Study guide: a nanobody against a DUF370 domain-containing protein

The target is a DUF370 domain-containing protein from a Clostridiaceae bacterium. All structures and binding outcomes here are computed; nothing was measured in a laboratory. Both chains are numbered sequentially from their first residue, not by an antibody scheme.

Target sequence: MAMYVNIGADIVMSAKNIIGVFDLDLLSAESVQPTNLKLLKMYEDSGFLHIIGDKIPRMAVLTLTGVWLSPLSPETLRQRLEKS
Starting nanobody: QVQLQESGGGLVQPGGSLRLSCAASGRNSFSLFAGWFRQAPGKGREFVASIIWNNGRTDYTDSVKGRFTISRDNAKNTMYLQMNNLKPEDTATYYCARTLLTLNPRDEDEYDHWGQGTQVTVSS

In silico complex, binder last:
């Protein structure tokens, strides 16, 4: 079974590819434990960070093929993943 | 593609105040990290302040703590530096900078986009 979800703008993908979601409003540059920021930077440096749309991103969607920065909120994505 | 323009510099007496602005324009003008750097004559560019756009978390070099305040206005895509109690040591060209992501917001080499600079001169 393949359920497809729009993760922002015109980007649609299979929900099975989504590993996790970060709330970008919670970013920290603390040098001791910047784990989420480190992960995002690693994907950017390797060429697997994708930017969706032209607005300030609110969430990062971790997928099997890279990380997607989206202007949608994590709550909006969760609602889209929950079919009624 | 992102273009940054500083304004608000000038000549001011010691103890005075200035407010710098940095307006961003162009397609894909979003960035999660923004900062102010300054360069005095004959010196390298040094970190002044940074802000994380999404949550407003700030960082400052020690010499400006309590005197300078970085802020942003998301609707105007503009960053500010409020400089109070200015000292002759603050005399420099001030640059705004932005980048999508950095682990080291104090490191000027981490920033992808720079303004042209605005002069601040503190002299009696």
């Amino acid at each position: 079974m393949a359920m497809y979800v729009n993760i922002g703008a015109d980007i649609v993908m299979s929900a099975k590819n989504i590993i996790g979601v970060f709330d970008l409003d919670l970013l920290s540059a603390e040098s001791v434990q910047p784990t989420n920021l480190k992960l995002l930077k690693m994907y950017e440096d390797s060429g697997f960070l994708h930017i969706i749309g032209d607005k300030i991103p609110r969430m990062a969607v971790l997928t099997l093929t890279g990380v997607w920065l989206s202007p949608l909120s994590p709550e909006t994505l969760r609602q889209r993943l929950e079919k009624s | 593609q992102v273009q940054l323009q500083e304004s608000g510099g000038g000549l001011v007496q010691p103890g005075g105040s200035l407010r710098l602005s940095c307006a961003a324009s162009g397609r894909n003008s979003f960035s999660l990290f923004a900062g102010w750097f300054r360069q005095a004559p004959g010196k390298g560019r040094e970190f002044v302040a940074s802000i994380i756009w999404n949550n407003g978390r700030t960082d400052y070099t020690d010499s400006v703590k309590g005197r300078f305040t970085i802020s942003r206005d998301n609707a105007k895509n503009t960053m500010y530096l409020q400089m109070n109690n200015l000292k002759p040591e603050d005399t420099a060209t001030y640059y705004c900078a932005r980048t999508l992501l950095t682990l080291n917001p104090r490191d000027e080499d981490e920033y992808d986009h720079w303004g042209q600079g605005t002069q601040v001169t503190v002299s009696s």

In its modelled pose, the starting design meets the target with all three CDR loops. In CDR1, F30 lies against the target's I51, D54, K55, I56 and P57, L32 meets P57, and F33 meets L37. In CDR2, I52 touches L27 and W53 touches I56, while N54 and N55 hydrogen-bond around D25, L27 and P57. In CDR3, L100 covers I51 and L69, L101 covers L40, K41 and E44, L103 covers L37 and K38, and P105 rests on A29. This design is the first incumbent. Each round tests one or more swaps on the incumbent of the moment.

1. The swaps are N28S/L101R/L103D. CDR1's N28 sits loosely near the target's G53 and D54; in CDR3, L101 covers L40, K41 and E44, and L103 covers L37 and K38. Up, down, or flat: predicted binding after N28S/L101R/L103D?
Result: Down, by a large margin; the incumbent stays. The model gives no trustworthy placement for the new side chains. A likely reason is that two charged residues replace greasy leucines facing L37 and L40, though the trio can't be separated.

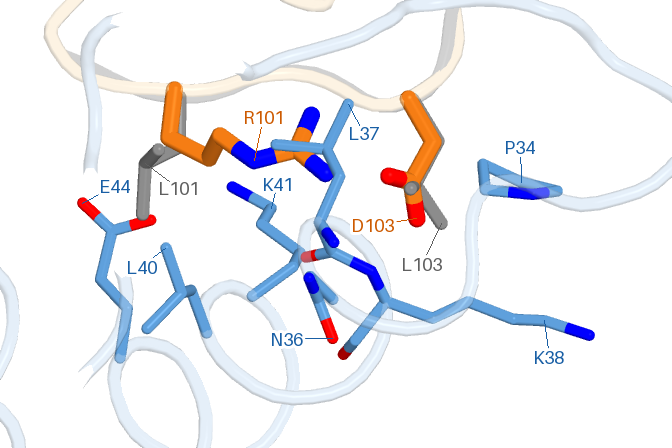
Close-up of L101R and L103D laid onto the earlier design's pose, near the target's L37, K38, L40, K41 and E44; the old side chains are gray, the new ones orange and the target's residues blue. These views use one predicted model apiece and draw its polar contacts as dashes; the text follows the consensus of the predictions, so the two can differ.

2. The swaps are L32Q/R57T/L101F. L32 in CDR1 meets P57, R57 in CDR2 hovers near L26, L27 and S28, and L101 covers L40, K41 and E44. Does the L32Q/R57T/L101F variant hold on to the target more tightly, by prediction?
Result: Seemingly not; its grip loosens greatly, and the incumbent stays. Again no reliable interface is modelled, so there are no new contacts to read. Polar Q32 probably suits P57 less well than leucine did, but any of the three could be responsible.

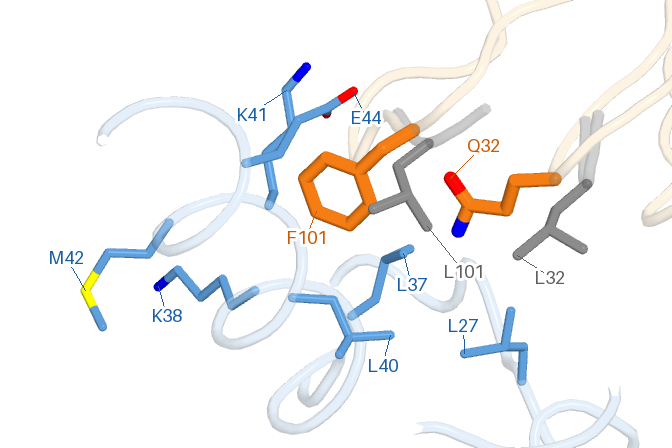
Close-up of L101F and L32Q laid onto the earlier design's pose, with the target's L27, L37, L40, K41 and E44 among the residues drawn.

3. The swaps are I52P/N54L/L101D. In CDR2, I52 packs against L27, while N54 touches L24 and D25 and hydrogen-bonds to D25 and to the backbone of P57. L101 keeps its CDR3 place over L40, K41 and E44. Characterise the predicted binding outcome of I52P/N54L/L101D.
Result: Severely impaired binding; the incumbent stays. The model can't settle the complex with confidence. Putting a negative charge where L101 met L40, close to E44, plausibly hurts, but the proline and the lost asparagine may matter as much.

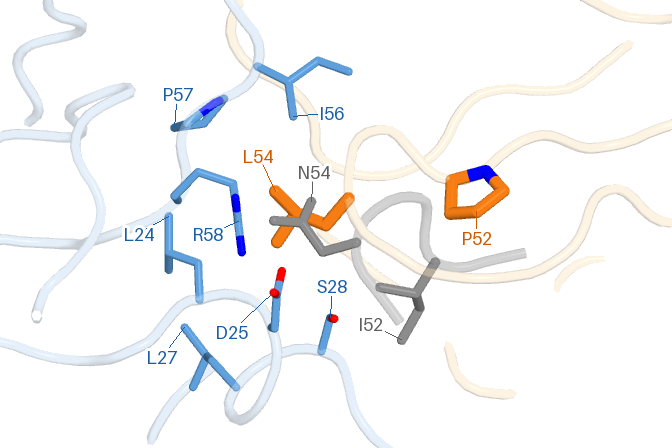
Close-up of N54L and I52P, with the target's L24, D25, L27, I56 and P57 among the residues drawn.

4. The swaps are N28K/N55M/L103E. N28 sits near G53 and D54, N55 in CDR2 hydrogen-bonds to the backbone of D25 and L27, and L103 covers L37 and K38. Relative to the incumbent, would N28K/N55M/L103E be expected to raise or lower binding to the target?
Result: Lower it, most likely, and by a lot; the incumbent stays. E103 still touches L37 and K38, and the binder's R57 gains a salt bridge with E30. M55, however, now rests on S28, and its nonpolar side chain has lost N55's hydrogen bonds, which may be part of the cost.

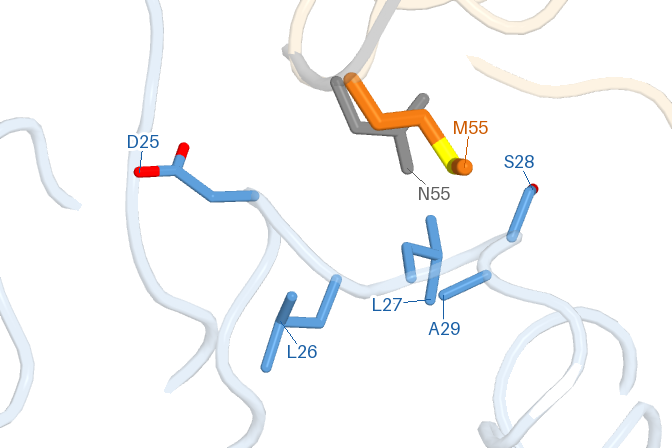
Close-up of N55M, with the target's D25, L26, L27, S28 and A29.

5. The swap is D59Q alone. D59, late in CDR2, has no steady contact with the target. Up, down, or flat: predicted binding after D59Q?
Result: Flat; the incumbent stays. Q59 makes no steady contact either, although F30 loses its touch on P57. A residue that reaches nothing probably has little to lose.

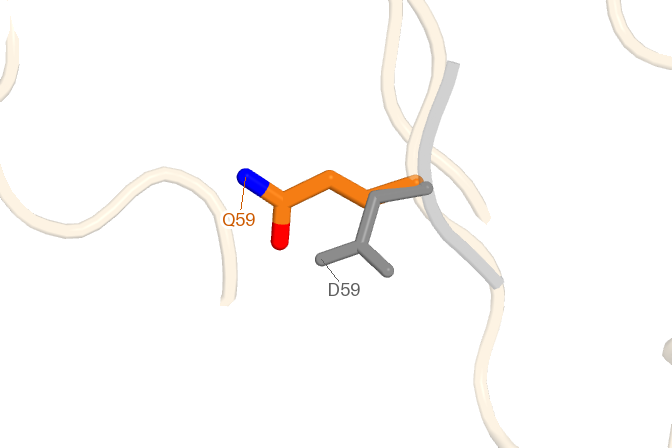
Close-up of D59Q, where no target residue is close enough to be drawn.

6. The swaps are I52V/N54V/T102A. I52 packs against L27, N54 touches L24 and D25 with hydrogen bonds to D25 and the backbone of P57, and T102 in CDR3 only grazes L37. Does the I52V/N54V/T102A variant hold on to the target more tightly, by prediction?
Result: Seemingly yes, and it becomes the incumbent. V52 reaches L27, S28 and A29, V54 touches L24 and I56, and A102 grazes Q33 and L37. L32 and F33 also gain contact with L27. Added nonpolar contact probably outweighs N54's lost hydrogen bonds, but the credit belongs to the trio.

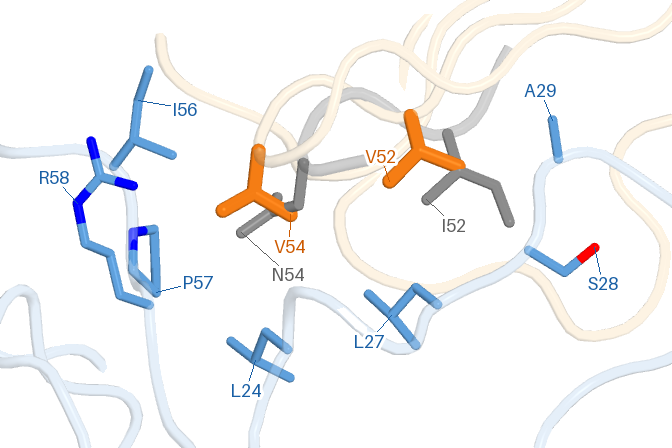
Close-up of N54V and I52V, with the target's L24, L27, S28, A29 and I56 among the residues drawn.

7. The swap is F30V alone. In the incumbent, F30 of CDR1 lies against I51, D54, K55 and I56. Characterise the predicted binding outcome of F30V.
Result: Improved binding; F30V is carried forward. V30 touches I51, D54 and P57 and gives up K55 and I56. The contacts don't clearly explain the gain; perhaps a smaller nonpolar side chain is enough here.

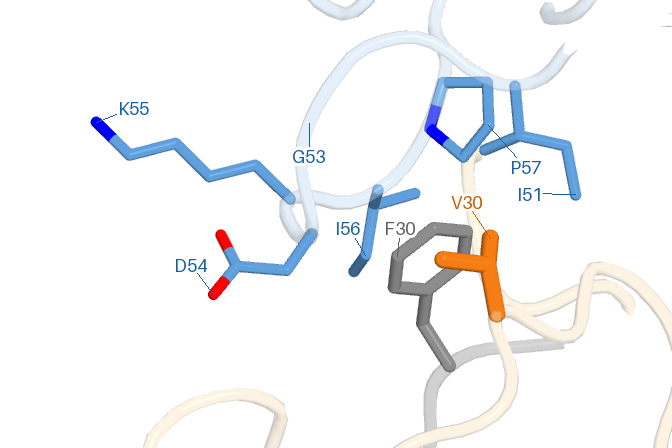
Close-up of F30V, with the target's I51, D54, K55, I56 and P57 among the residues drawn.

8. The swap is R57K alone. R57 in CDR2 hydrogen-bonds to the backbone of D25. Relative to the incumbent, would R57K be expected to raise or lower binding to the target?
Result: Neither; it would likely leave binding about unchanged, so the incumbent stays. K57 loses the hydrogen bond and only skims D25, L27 and A29. Keeping the positive charge near D25 may soften the loss.

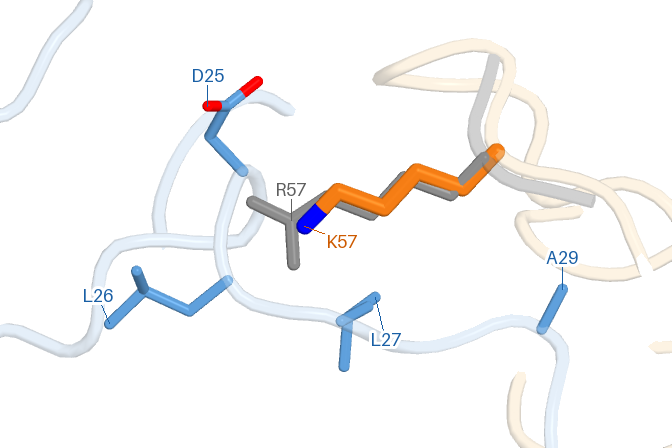
Close-up of R57K, with the target's D25, L26, L27 and A29.

9. The swaps are W53L/D59Q/A102T. W53 in CDR2 touches I56, D59 now packs on A29 and E30 with its negative charge close to E30's, and A102 grazes Q33 and L37. Up, down, or flat: predicted binding after W53L/D59Q/A102T?
Result: Flat; the incumbent stays. L53 only brushes I56, Q59 keeps E30, and T102 skims A29 and L37. N55 gains a hydrogen bond to the backbone of L24, while S50 loses one to A29. These gains and losses may roughly cancel.

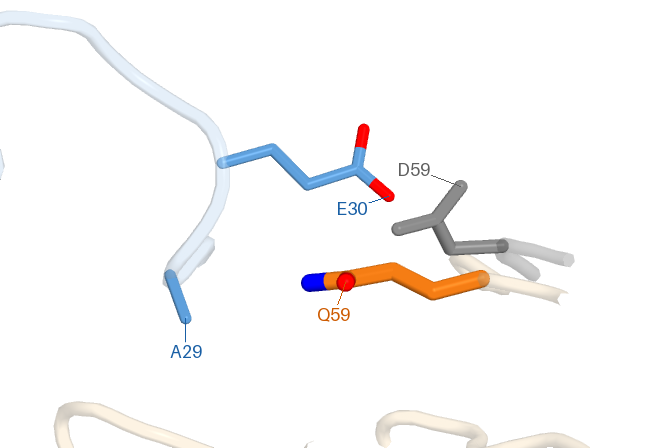
Close-up of D59Q, with the target's A29 and E30.

10. The swaps are V52L/D59E/N104D. V52 packs on L27, S28 and A29, D59 on A29 and E30, and N104 in CDR3 on the target's S31. Does the V52L/D59E/N104D variant hold on to the target more tightly, by prediction?
Result: Seemingly not; its grip plainly loosens, and the incumbent stays. L52 keeps only L27, E59 keeps the unfavourable charge pairing with E30 but not the packing, and D104 has no steady contact. L32 and F33 also lose L27. The thinner contact is a likely reason, with no single swap to blame.

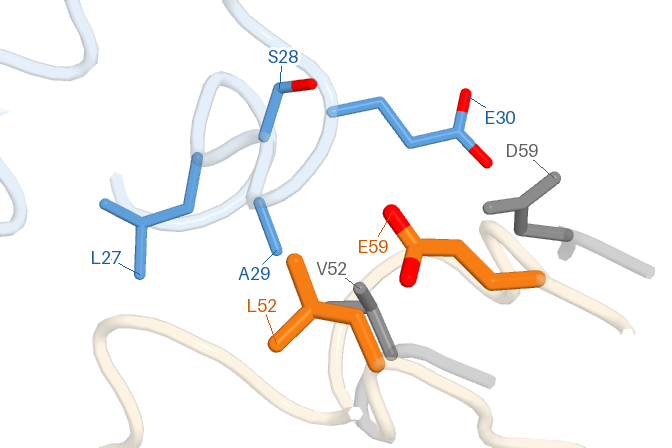
Close-up of V52L and D59E, with the target's L27, S28, A29 and E30.

11. The swaps are S50D/T58V/L100P. S50 in CDR2 hydrogen-bonds to the backbone of A29, T58 grazes A29, and L100 in CDR3 covers I51 and L69. Characterise the predicted binding outcome of S50D/T58V/L100P.
Result: Badly impaired binding; the incumbent stays. P100 leaves I51 and L69 and meets E44 instead, D50 only grazes A29, and V58 touches nothing steadily. Losing L100's nonpolar partners probably contributes, though the swaps came together.

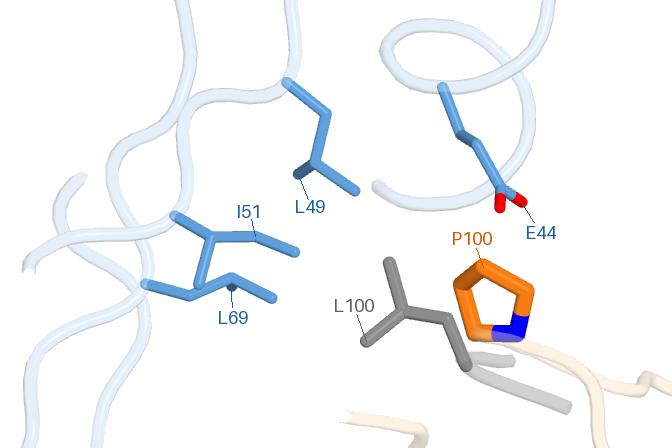
Close-up of L100P, with the target's E44, L49, I51 and L69.

12. The swaps are V52I/L101F/L103R. V52 packs on L27, S28 and A29, L101 on L37, L40, K41 and E44, and L103 on L37, K38 and K41. Relative to the incumbent, would V52I/L101F/L103R be expected to raise or lower binding to the target?
Result: Lower it, most likely, and by far; the incumbent stays. No dependable pose emerges. R103 would bring positive charge towards K38 and K41, a plausible source of repulsion, but the trio hides each swap's share.

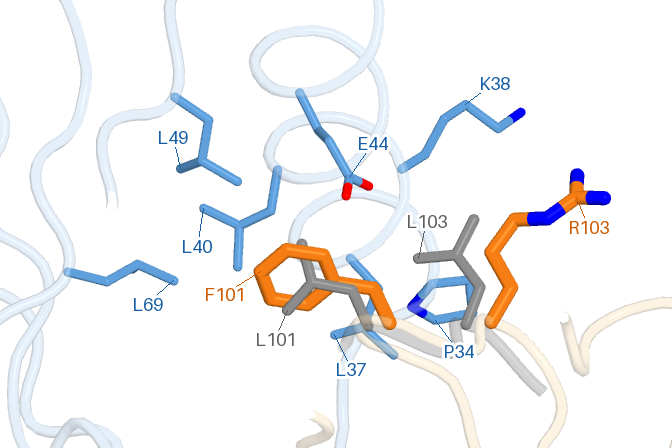
Close-up of L101F and L103R, with the target's L37, K38, L40, E44 and L69 among the residues drawn.

13. The swaps are L32T/F33I/N55G. In CDR1, L32 touches L27 and P57, and F33 touches L27, Q33 and L37. N55 packs on D25 and hydrogen-bonds to the backbone of D25 and L27. Up, down, or flat: predicted binding after L32T/F33I/N55G?
Result: Down, by a large margin; the incumbent stays. The modelled interface can't be trusted. Glycine has no side chain to replace N55's hydrogen bonds, which likely costs something, as may the smaller CDR1 residues.

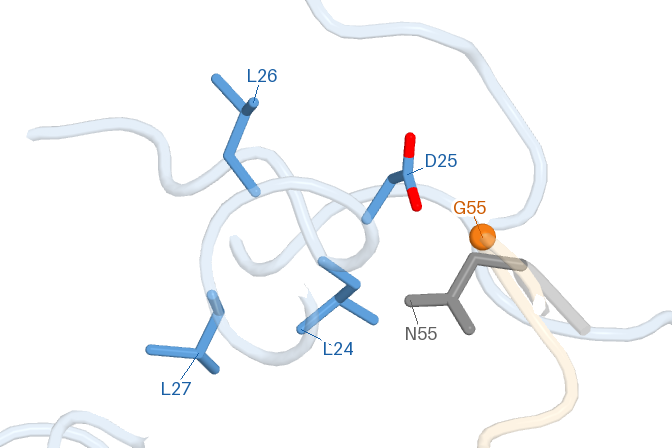
Close-up of N55G, with the target's L24, D25, L26 and L27.

14. The swap is D59Q alone, now on the newer incumbent, where D59 packs on A29 and E30 with its charge close to E30's. Does the D59Q variant hold on to the target more tightly, by prediction?
Result: Seemingly not; its grip plainly loosens, and the incumbent stays. Q59 packs on A29 and hydrogen-bonds to its backbone, and the like-charge pairing is gone. Yet L32 and F33 lose their contact with L27, and that lost nonpolar contact may outweigh the local relief.

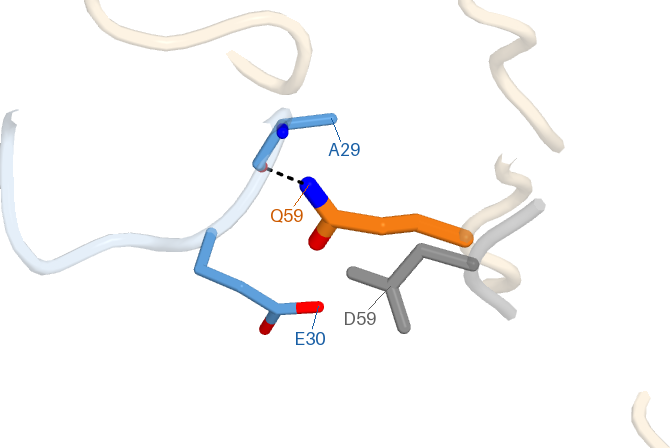
Close-up of D59Q, with the target's A29 and E30.

15. The swaps are V52I/W53L/D59Q. V52 packs on L27, S28 and A29, W53 on I56, and D59 on A29 and E30. Characterise the predicted binding outcome of V52I/W53L/D59Q.
Result: Improved binding; all three are carried forward, which returns position 52 to isoleucine. I52 packs on L27 and S28, L53 brushes I56, and Q59 packs on E30 without the charge clash. N55 gains a hydrogen bond to the backbone of L24. Several other contacts disappear, so the contacts only partly explain the gain, which belongs to the trio.

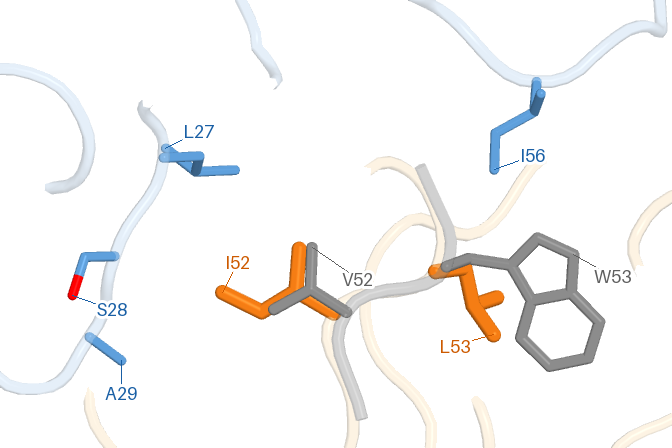
Close-up of V52I and W53L, with the target's L27, S28, A29 and I56.

16. The swaps are V30R/L32R/T58V. V30 touches I51, D54 and P57, L32 touches L24 and P57, and T58 grazes E30. Relative to the incumbent, would V30R/L32R/T58V be expected to raise or lower binding to the target?
Result: Lower it, most likely, and by far; the incumbent stays. R30 hydrogen-bonds to the backbone of I51 and G53, and R32 forms a salt bridge with D25 but sits near the like-charged R58. The pose shifts, F33 loses L27 and L37, and I52 loses L27. The new polar contacts probably don't repay that nonpolar loss.

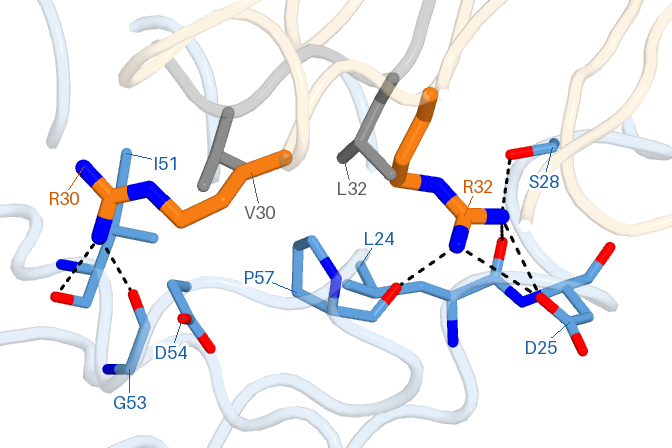
Close-up of V30R and L32R, with the target's L24, D25, I51, G53 and P57 among the residues drawn.

The best design overall is the incumbent from round 15. It differs from the start by F30V/W53L/N54V/D59Q/T102A, and its predicted binding is far better than the start's.

Final nanobody: QVQLQESGGGLVQPGGSLRLSCAASGRNSVSLFAGWFRQAPGKGREFVASIILVNGRTQYTDSVKGRFTISRDNAKNTMYLQMNNLKPEDTATYYCARTLLALNPRDEDEYDHWGQGTQVTVSS

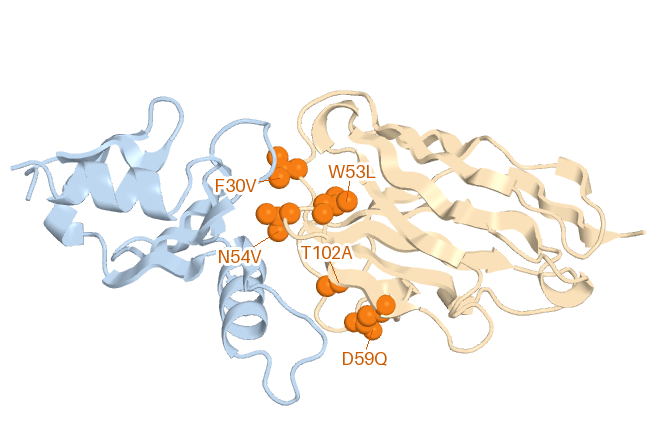
The whole final complex, with the target pale blue, the binder pale orange and the side chains that differ from the start shown as orange spheres.

What does this target want from a binder? The predictions favor a mostly nonpolar surface with a few well-placed polar contacts. In CDR3, leucines at 100, 101 and 103 cover I51 and L69, then L37, L40 and the nonpolar parts of K38, K41 and E44. Every variant that replaced one of them fared far worse, whether the newcomer was charged, aromatic or proline, but always alongside other swaps. In CDR1, L32 and F33 also look worth keeping, with the same caveat, while a small nonpolar residue at 30 is favored over phenylalanine by a swap tested alone.

In CDR2, position 52 suits isoleucine or valine against L27, and valine at 54 arrived within an improving trio. N55 is best left as asparagine for its hydrogen bonds to the target's backbone, since methionine and glycine both appeared in much weaker variants. Position 57 tolerates arginine or lysine. Position 59 depends on its surroundings: D59Q alone was neutral, then harmful, yet it belonged to an improving trio. The predictions advise against placing charge among the CDR3 leucines, and against trading CDR1's nonpolar contacts for new polar ones.